This site on the DNA translocase FtsK from Marinobacter nauticus asks a binder to cover nonpolar side chains while satisfying the polar groups among them. Valines, prolines and aromatic rings lie beside glutamates, an asparagine and exposed backbone, spread over helices and loops. The binder here is a nanobody (VHH). Every structure and every verdict on binding below comes from computation, with nothing measured at the bench.

Target sequence: MASGPDTSAGMPGHGEGEGADPLYFEAVQLVTESRRASISRIQRVFKIGYTRASHLMDELEVNGVVSPADHNGVREVLAPKRAEVTA

Starting nanobody: DVQLQESGGGSVQAGGSLTLSCTASGLSFNFNRGGWYRQAPGKERELIATINWRGTAKYKDSVQGRFIITRDNTGDNTKSTVTLQMNRLKPEDTAVYYCNTVDVYTREETWGQGTRVTVSS

A model of the two together, with the target as the first chain:
């Protein structure tokens, strides 16, 4: 179930088939610039399916870029834009 | 370059405890995820615990409730220490334990060389 629900979310170096998604950098930039963290937005912007977008979101959560979803399914963006921390 | 120094491995009787430490140095910022992996003989390396830059931990089910990952970031942001407290150890926890760090923006990884943990029955 390499692309299914993520029992091993955020596991670089890995388990099967779900290593570094090349869209990760763009996903971080998208969410930290827009301050919006939703699976549907990731799907629309990158034109990808739910499973891939959900895995990206899980990795963002594991890395502390976004919060877990709250009781309404809403997530906060926790990390600042990269530009604000590399200056 | 980031460099990782692992310590704390060794041998212990089943039921005992060990504490592993991983100190990352050479970083110029603190936005990284710490992680501990282990590899038992003849098995694939597996992720067992992570802790993000905000201090939020996640655990693999097999260690949940027995292992505790914590981190201590210094105020000067040149060093970060991630600690794994391993309690109620079992023979099946015998493995080489590796720490890593992952940059949260780029996902660049740095790995330690590993530290051996042996749990005797």
């Amino acid at each position: 179930m390499a692309s299914g629900p993520d029992t091993s979310a955020g596991m670089p170096g890995h388990g099967e088939g779900e290593g570094a998604d090349p869209l990760y950098f763009e996903a971080v930039q998208l969410v930290t610039e827009s301050r919006r963290a939703s699976i549907s937005r990731i799907q629309r912007v990158f034109k990808i399916g739910y499973t891939r977008a959900s895995h990206l979101m899980d990795e963002l959560e594991v890395n502390g870029v976004v919060s877990p979803a709250d009781h309404n399914g809403v997530r906060e963006v926790l990390a600042p834009k990269r530009a604000e921390v590399t200056a | 370059d980031v460099q990782l120094q692992e310590s704390g491995g060794g041998s212990v009787q089943a039921g005992g405890s060990l504490t592993l430490s991983c100190t990352a140095s050479g970083l110029s910022f603190n936005f990284n995820r710490g992680g501990w992996y282990r590899q038992a003989p003849g098995k694939e390396r597996e992720l067992i615990a992570t802790i993000n830059w905000r201090g939020t931990a996640k655990y693999k089910d097999s260690v949940q409730g027995r292992f505790i990952i914590t981190r201590d970031n210094t105020g000067d942001n040149t060093k970060s220490t991630v600690t794994l407290q391993m309690n109620r150890l079992k023979p099946e926890d015998t493995a080489v334990y590796y720490c890593n760090t992952v940059d949260v923006y780029t996902r660049e990884e740095t790995w330690g060389q590993g530290t051996r943990v042996t749990v005797s029955s």

Numbering is sequential along each chain, with no antibody scheme. At the start, CDR1 meets target V62, N63, P80 and V85, CDR2 covers target E61 to G64, L78 and A79, and CDR3 reaches from target Y24 and E59 to R82. Each mutant is made from and compared with the parent, the best design so far.

## Mutant 1: Y105->W

In CDR3, Y105 rests against target V28, R82 and V85 and hydrogen-bonds to the backbone of P80. With tryptophan there, the nanobody is less likely to bind, by the model. The larger ring keeps those interactions and adds packing against target P80 and K81, so the contacts do not explain the setback.

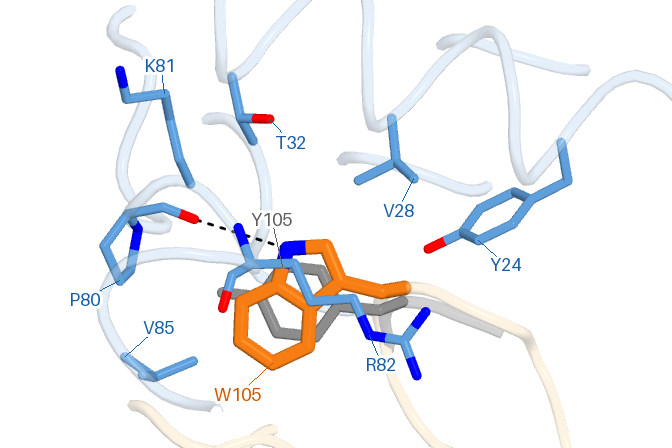
Y105->W is shown with the old side chain in gray, the new one in orange, and target residues including V28, P80, K81, R82 and V85 in blue. In every panel, a dashed line is a polar contact in that particular model; some don't hold up in repeat predictions, and the text doesn't count them.

## Mutant 2: N52->Y/V104->Y

N52 in CDR2 lies against target N63 and G64, while V104 in CDR3 touches target N63 and V65 and hydrogen-bonds through its backbone to Y24. The pair is computed to be strongly unfavorable. No reliable pose emerges. The rings may be too bulky for the space around target N63, though neither can be blamed alone.

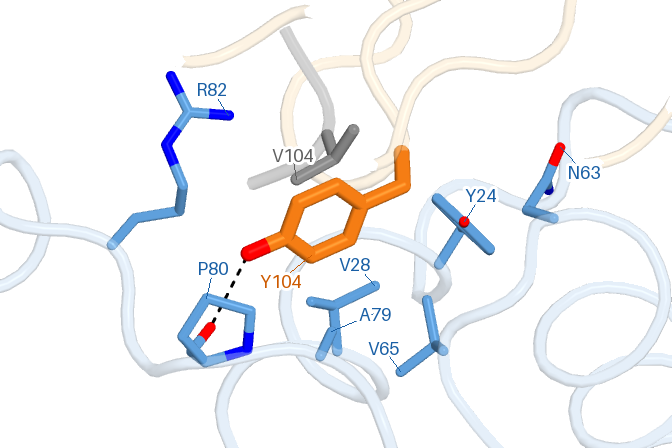
V104->Y is shown among target Y24, V28, N63, V65 and A79.

## Mutant 3: N52->G/N100->Q

Binder N52 contacts target N63 and G64, whereas N100 in CDR3 has no consistent partner on the target. By the model, this mutant is far less likely to bind, and it cannot be placed with confidence. Glycine may loosen CDR2, or glutamine may disturb the base of CDR3.

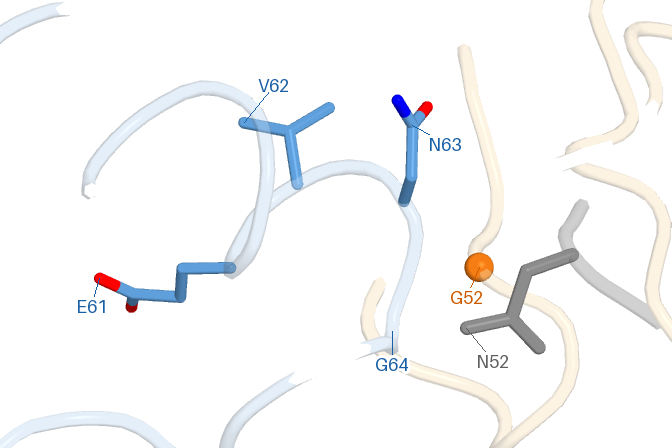
N52->G appears beside target E61, V62, N63 and G64.

## Mutant 4: Y105->G/E109->I

Both positions are in CDR3, where Y105 engages target V28, P80, R82 and V85, and E109 only grazes target P12 and G13. The computed effect is very unfavorable, leaving no dependable pose. Losing the tyrosine ring is the likelier cause, although this mutant does not isolate it.

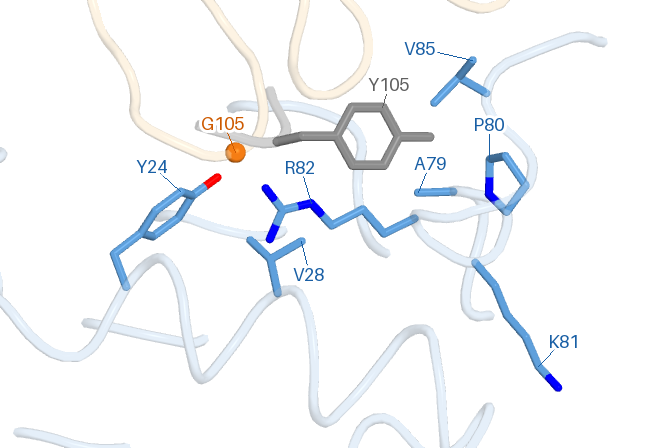
Y105->G is drawn with target V28, P80, R82 and V85.

## Mutant 5: T106->F/R107->M

In CDR3, T106 brushes target F25 and R82, while R107 lies against target A20, Y24 and E59, forming a salt bridge with the last. The model makes this mutant less likely to bind. F106 settles against target F25 and R82, but M107 keeps only target Y24. Binder N52 gains a hydrogen bond to the backbone of target V62, and binder R33 loses its packing on that valine. The added nonpolar contact apparently fails to repay what is lost.

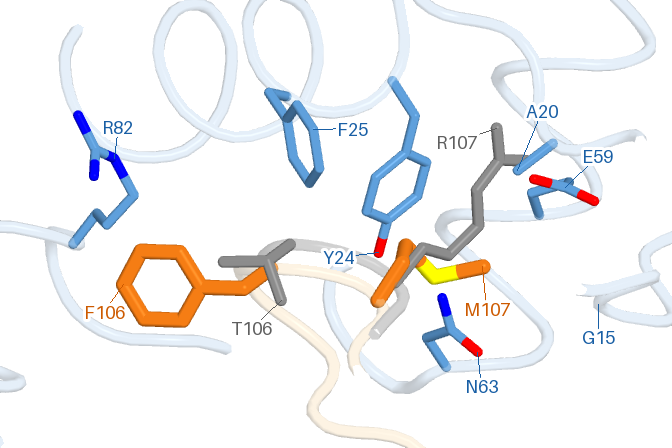
T106->F/R107->M is shown near target A20, Y24, F25, E59 and R82.

## Mutant 6: A57->T/V104->I

A57 in CDR2 makes no lasting target contact, and V104 sits against target N63 and V65 with its backbone hydrogen-bonded to Y24. This pair is computed to be favorable and becomes the parent.

I104 keeps the valine's contacts, and T57 still has no steady partner. The pose shifts: binder N52 and R107 gain hydrogen bonds to the target backbone at V62 and G19, respectively, and binder Y105 reaches target K81. Isoleucine's extra carbon may seat the loop better, but a contribution from T57 cannot be excluded.

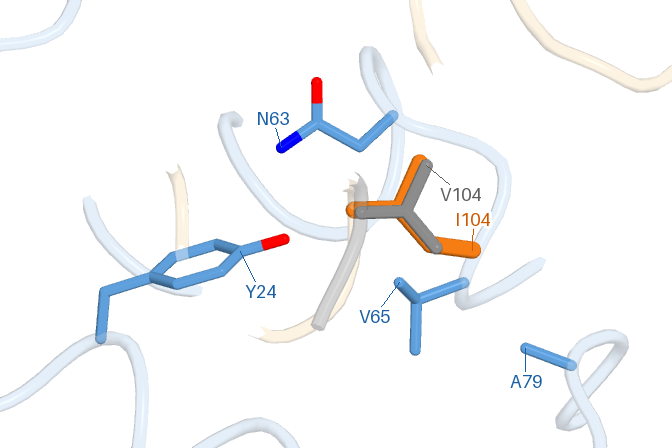
V104->I appears with target Y24, N63, V65 and A79.

## Mutant 7: Y105->M

The parent's Y105 contacts target V28, P80, K81, R82 and V85 and hydrogen-bonds to the P80 backbone. Methionine leaves the nanobody much less likely to bind, by the model, with no trustworthy pose. A flexible, nonpolar chain apparently cannot replace a flat ring bearing a hydrogen-bond donor.

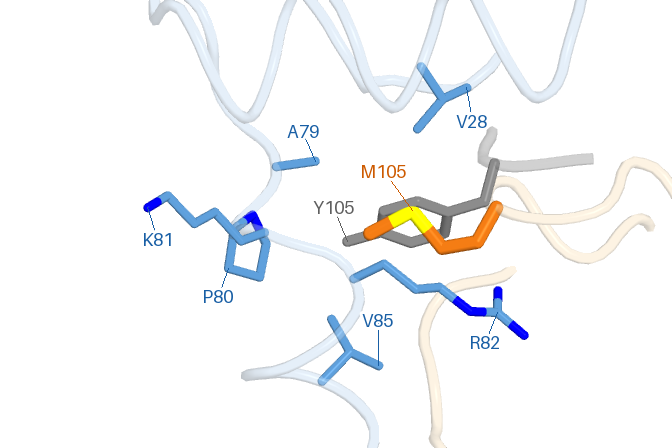
Y105->M is shown among target V28, P80, K81, R82 and V85.

## Mutant 8: R33->F

R33 in CDR1 leans on target V62 and hydrogen-bonds to N63. Its replacement is computed to be highly unfavorable. In a shifted pose, F33 meets target P12 instead, and binder T50 touches target M11. Phenylalanine's side chain cannot donate a hydrogen bond, which probably costs CDR1 its hold on target N63.

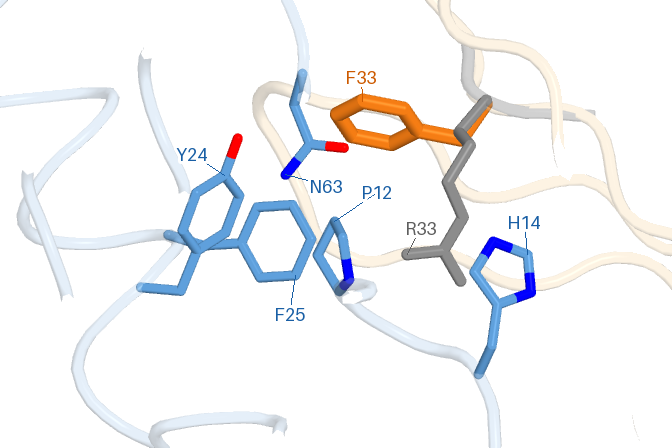
R33->F is shown near target P12, H14 and N63, with the old binder laid onto the new pose.

## Mutant 9: R54->L/E109->Q

R54 in CDR2 touches target L78, and binder E109 has no stable contact in this parent. By the model, the mutant is about as likely to bind as the parent, and it is not carried forward. L54 still meets target L78, suggesting that this contact needs no charge, and Q109 stays unengaged. As the pose shifts, binder W53 gains target P80, while the hydrogen bonds from binder N52 and R107 to the target backbone disappear. These changes may offset each other.

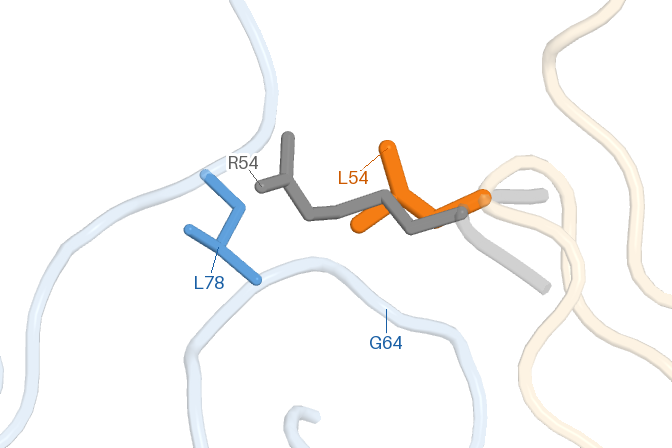
R54->L is drawn beside target G64 and L78.

## Mutant 10: I104->Q

Binder I104 fits against target N63 and V65, with a hydrogen bond from its backbone to Y24. Glutamine here is computed to be strongly unfavorable. It only skims target Y24, F25, V28 and N63, and the backbone bond is gone. The pose moves, bringing binder V102 onto target F25 and taking binder R107 off target Y24. A polar amide seems poorly suited to packing against target V65.

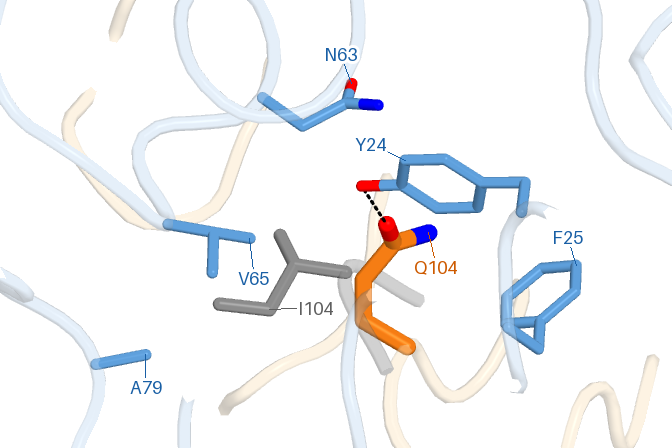
I104->Q appears among target Y24, F25, N63, V65 and A79.

## Mutant 11: W53->N

W53 in CDR2 covers target G64, L78 and A79 and hydrogen-bonds to the G64 backbone. The model finds this mutant far less likely to bind and gives it no convincing placement. Asparagine can donate a hydrogen bond, but it probably lacks the reach and broad nonpolar face needed to span this patch.

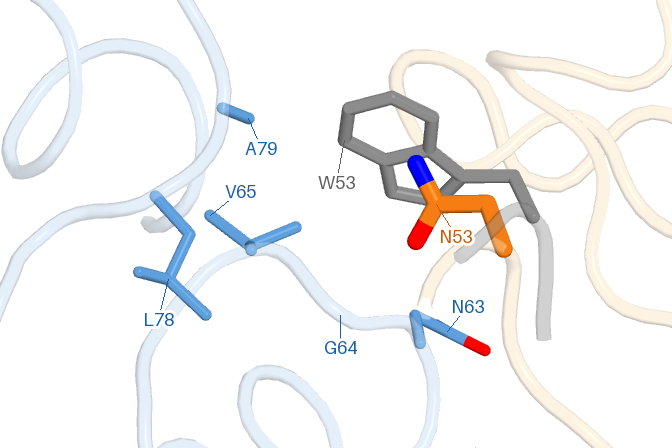
W53->N is shown with target G64, L78 and A79.

## Mutant 12: Y105->P

Binder Y105 lies among target V28, P80, K81, R82 and V85, hydrogen-bonded to the P80 backbone. For proline, the computed result is very unfavorable, and the pose is too uncertain to read. The likely cost is the loss of the aromatic ring and its hydroxyl, perhaps compounded by proline's constraint on the CDR3 backbone.

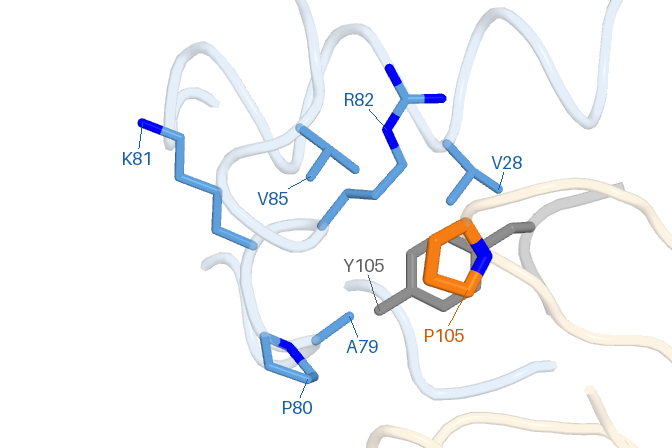
Y105->P is drawn near target V28, P80, K81, R82 and V85.

## Mutant 13: I104->L

The side chain of binder I104 meets target N63 and V65, and its backbone bonds to Y24. With the isomer leucine, the nanobody is much less likely to bind, by the model. L104 keeps target Y24 and V65 but loses N63. Binder N52 also loses its bond to target V62, and binder Y105 its contact with target K81. Shape seems to matter here: isoleucine and valine branch at the beta carbon, while leucine branches farther out.

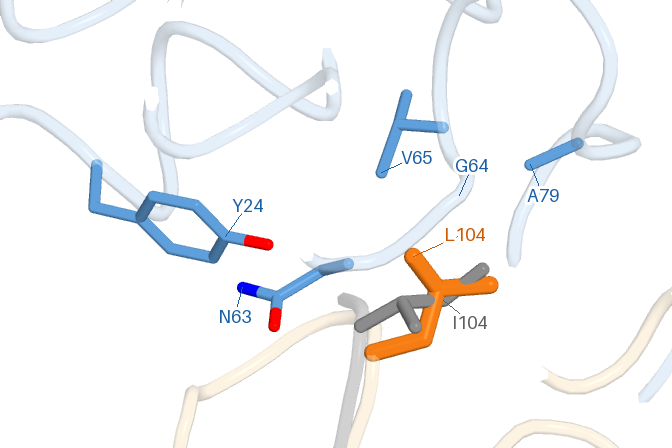
I104->L appears beside target Y24, N63, G64 and V65.

## Mutant 14: R107->E

In CDR3, R107 forms a salt bridge with target E59, touches A20 and Y24, and hydrogen-bonds to the G19 backbone. Reversing its charge is computed to be favorable, and the mutation joins the parent.

In a shifted pose, E107 lies against target Y24 and E59 and hydrogen-bonds to N63. This puts like charges close together, which is normally costly. However, binder R33 now forms a salt bridge with target E59, and that pairing and the new hydrogen bond may outweigh the repulsion.

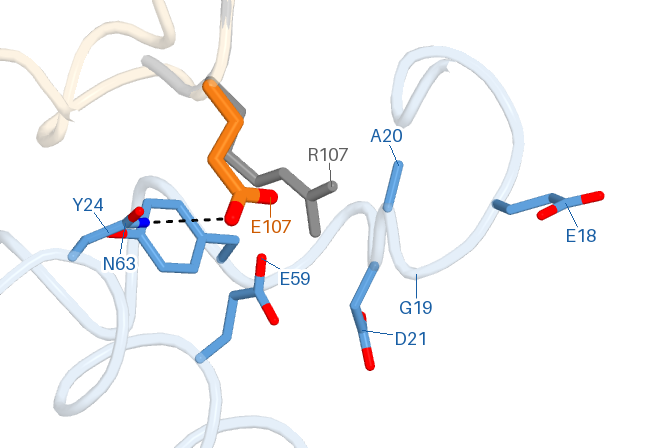
R107->E is shown with target G19, A20, Y24, E59 and N63.

## Mutant 15: I104->L/E109->A

In the new parent, I104 still contacts target Y24, N63 and V65. Binder E109 now hydrogen-bonds to the backbone of target G15 and lies against the like-charged E16. By the model, the double mutant is less likely to bind.

The pose shifts, leaving L104 with only glancing contacts and A109 with none that persist. Binder E107 gains target F25, but binder R33 loses target E59, V62 and N63. This agrees with leucine fitting poorly at 104, though the alanine may contribute.

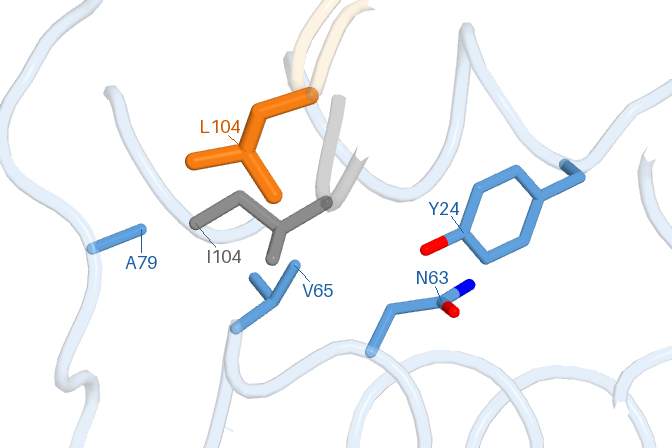
I104->L is drawn among target Y24, N63, V65 and A79.

## Mutant 16: K58->L

K58 in CDR2 forms a salt bridge with target E61 in the starting design, but in the parent it merely brushes target V62. Leucine makes the nanobody more likely to bind, by the model, and is carried forward. L58 rests against target V62. With the salt bridge already gone, a nonpolar side chain probably suits this valine better than a charged one.

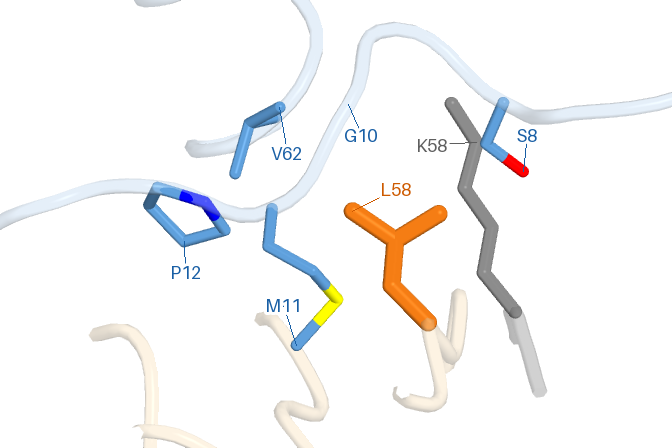
K58->L appears near target M11, P12 and V62.

## Mutant 17: E107->G

Binder E107 contacts target Y24 and E59 and hydrogen-bonds to N63. Removing its side chain is computed to be unfavorable, so the parent stands. G107 only grazes target F25. Binder I104 loses target Y24 and N63, and binder R33 loses target V62, although binder R54 gains target G64. Glutamate appears to help seat its neighbors, a role worth more than relief from charge repulsion.

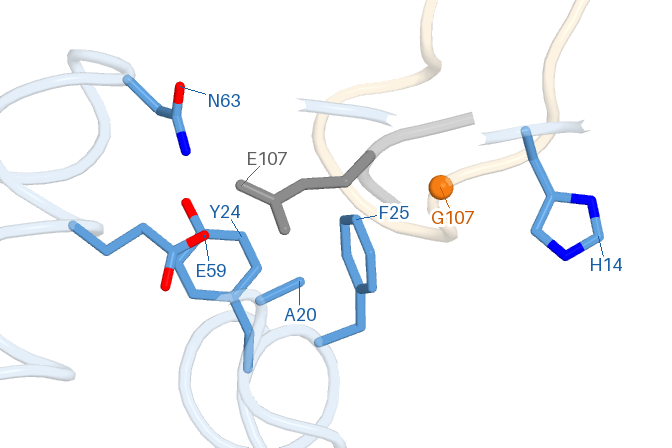
E107->G is shown with target Y24, F25, E59 and N63.

## The resulting design

The best design is mutant 16, carrying A57->T/K58->L/V104->I/R107->E. By the model it is far more likely to bind than the starting nanobody, and its interface is predicted with confidence.

Final sequence: DVQLQESGGGSVQAGGSLTLSCTASGLSFNFNRGGWYRQAPGKERELIATINWRGTTLYKDSVQGRFIITRDNTGDNTKSTVTLQMNRLKPEDTAVYYCNTVDIYTEEETWGQGTRVTVSS

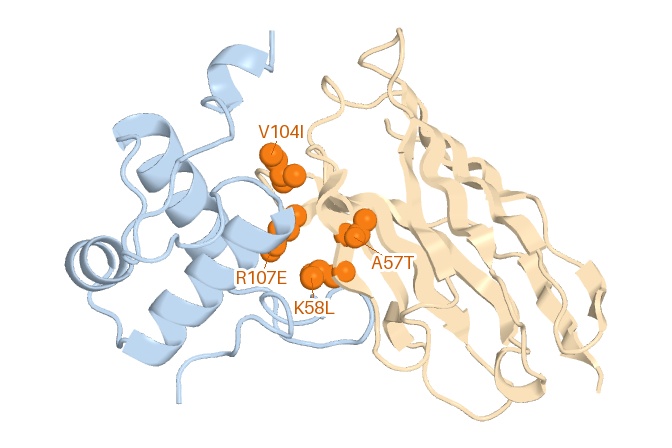
The whole final complex is shown with the target in pale blue, the binder in pale orange, and the side chains that differ from the start as orange spheres.

## What this target wants

The predictions favor aromatic side chains that both cover nonpolar surface and hydrogen-bond to the target backbone. Binder W53 does this around target G64, L78 and A79, and binder Y105 around target V28, P80 and V85, where even tryptophan fares worse. At binder position 104 they favor a beta-branched, nonpolar residue against target N63 and V65, with isoleucine in the best design.

Around target V62 and N63, the preference is for hydrogen-bonding side chains, supplied by binder R33, N52 and E107, although N52 is never mutated alone. Leucine is favored over lysine at binder position 58, and position 54 appears to tolerate leucine. The starting salt bridges need not be preserved, as neither survives in the final model.

The predictions argue against replacing the binder's rings at 53 and 105 with small or flexible residues, putting leucine or glutamine at 104, and giving up the hydrogen bonds from binder 33 and 107 to target N63.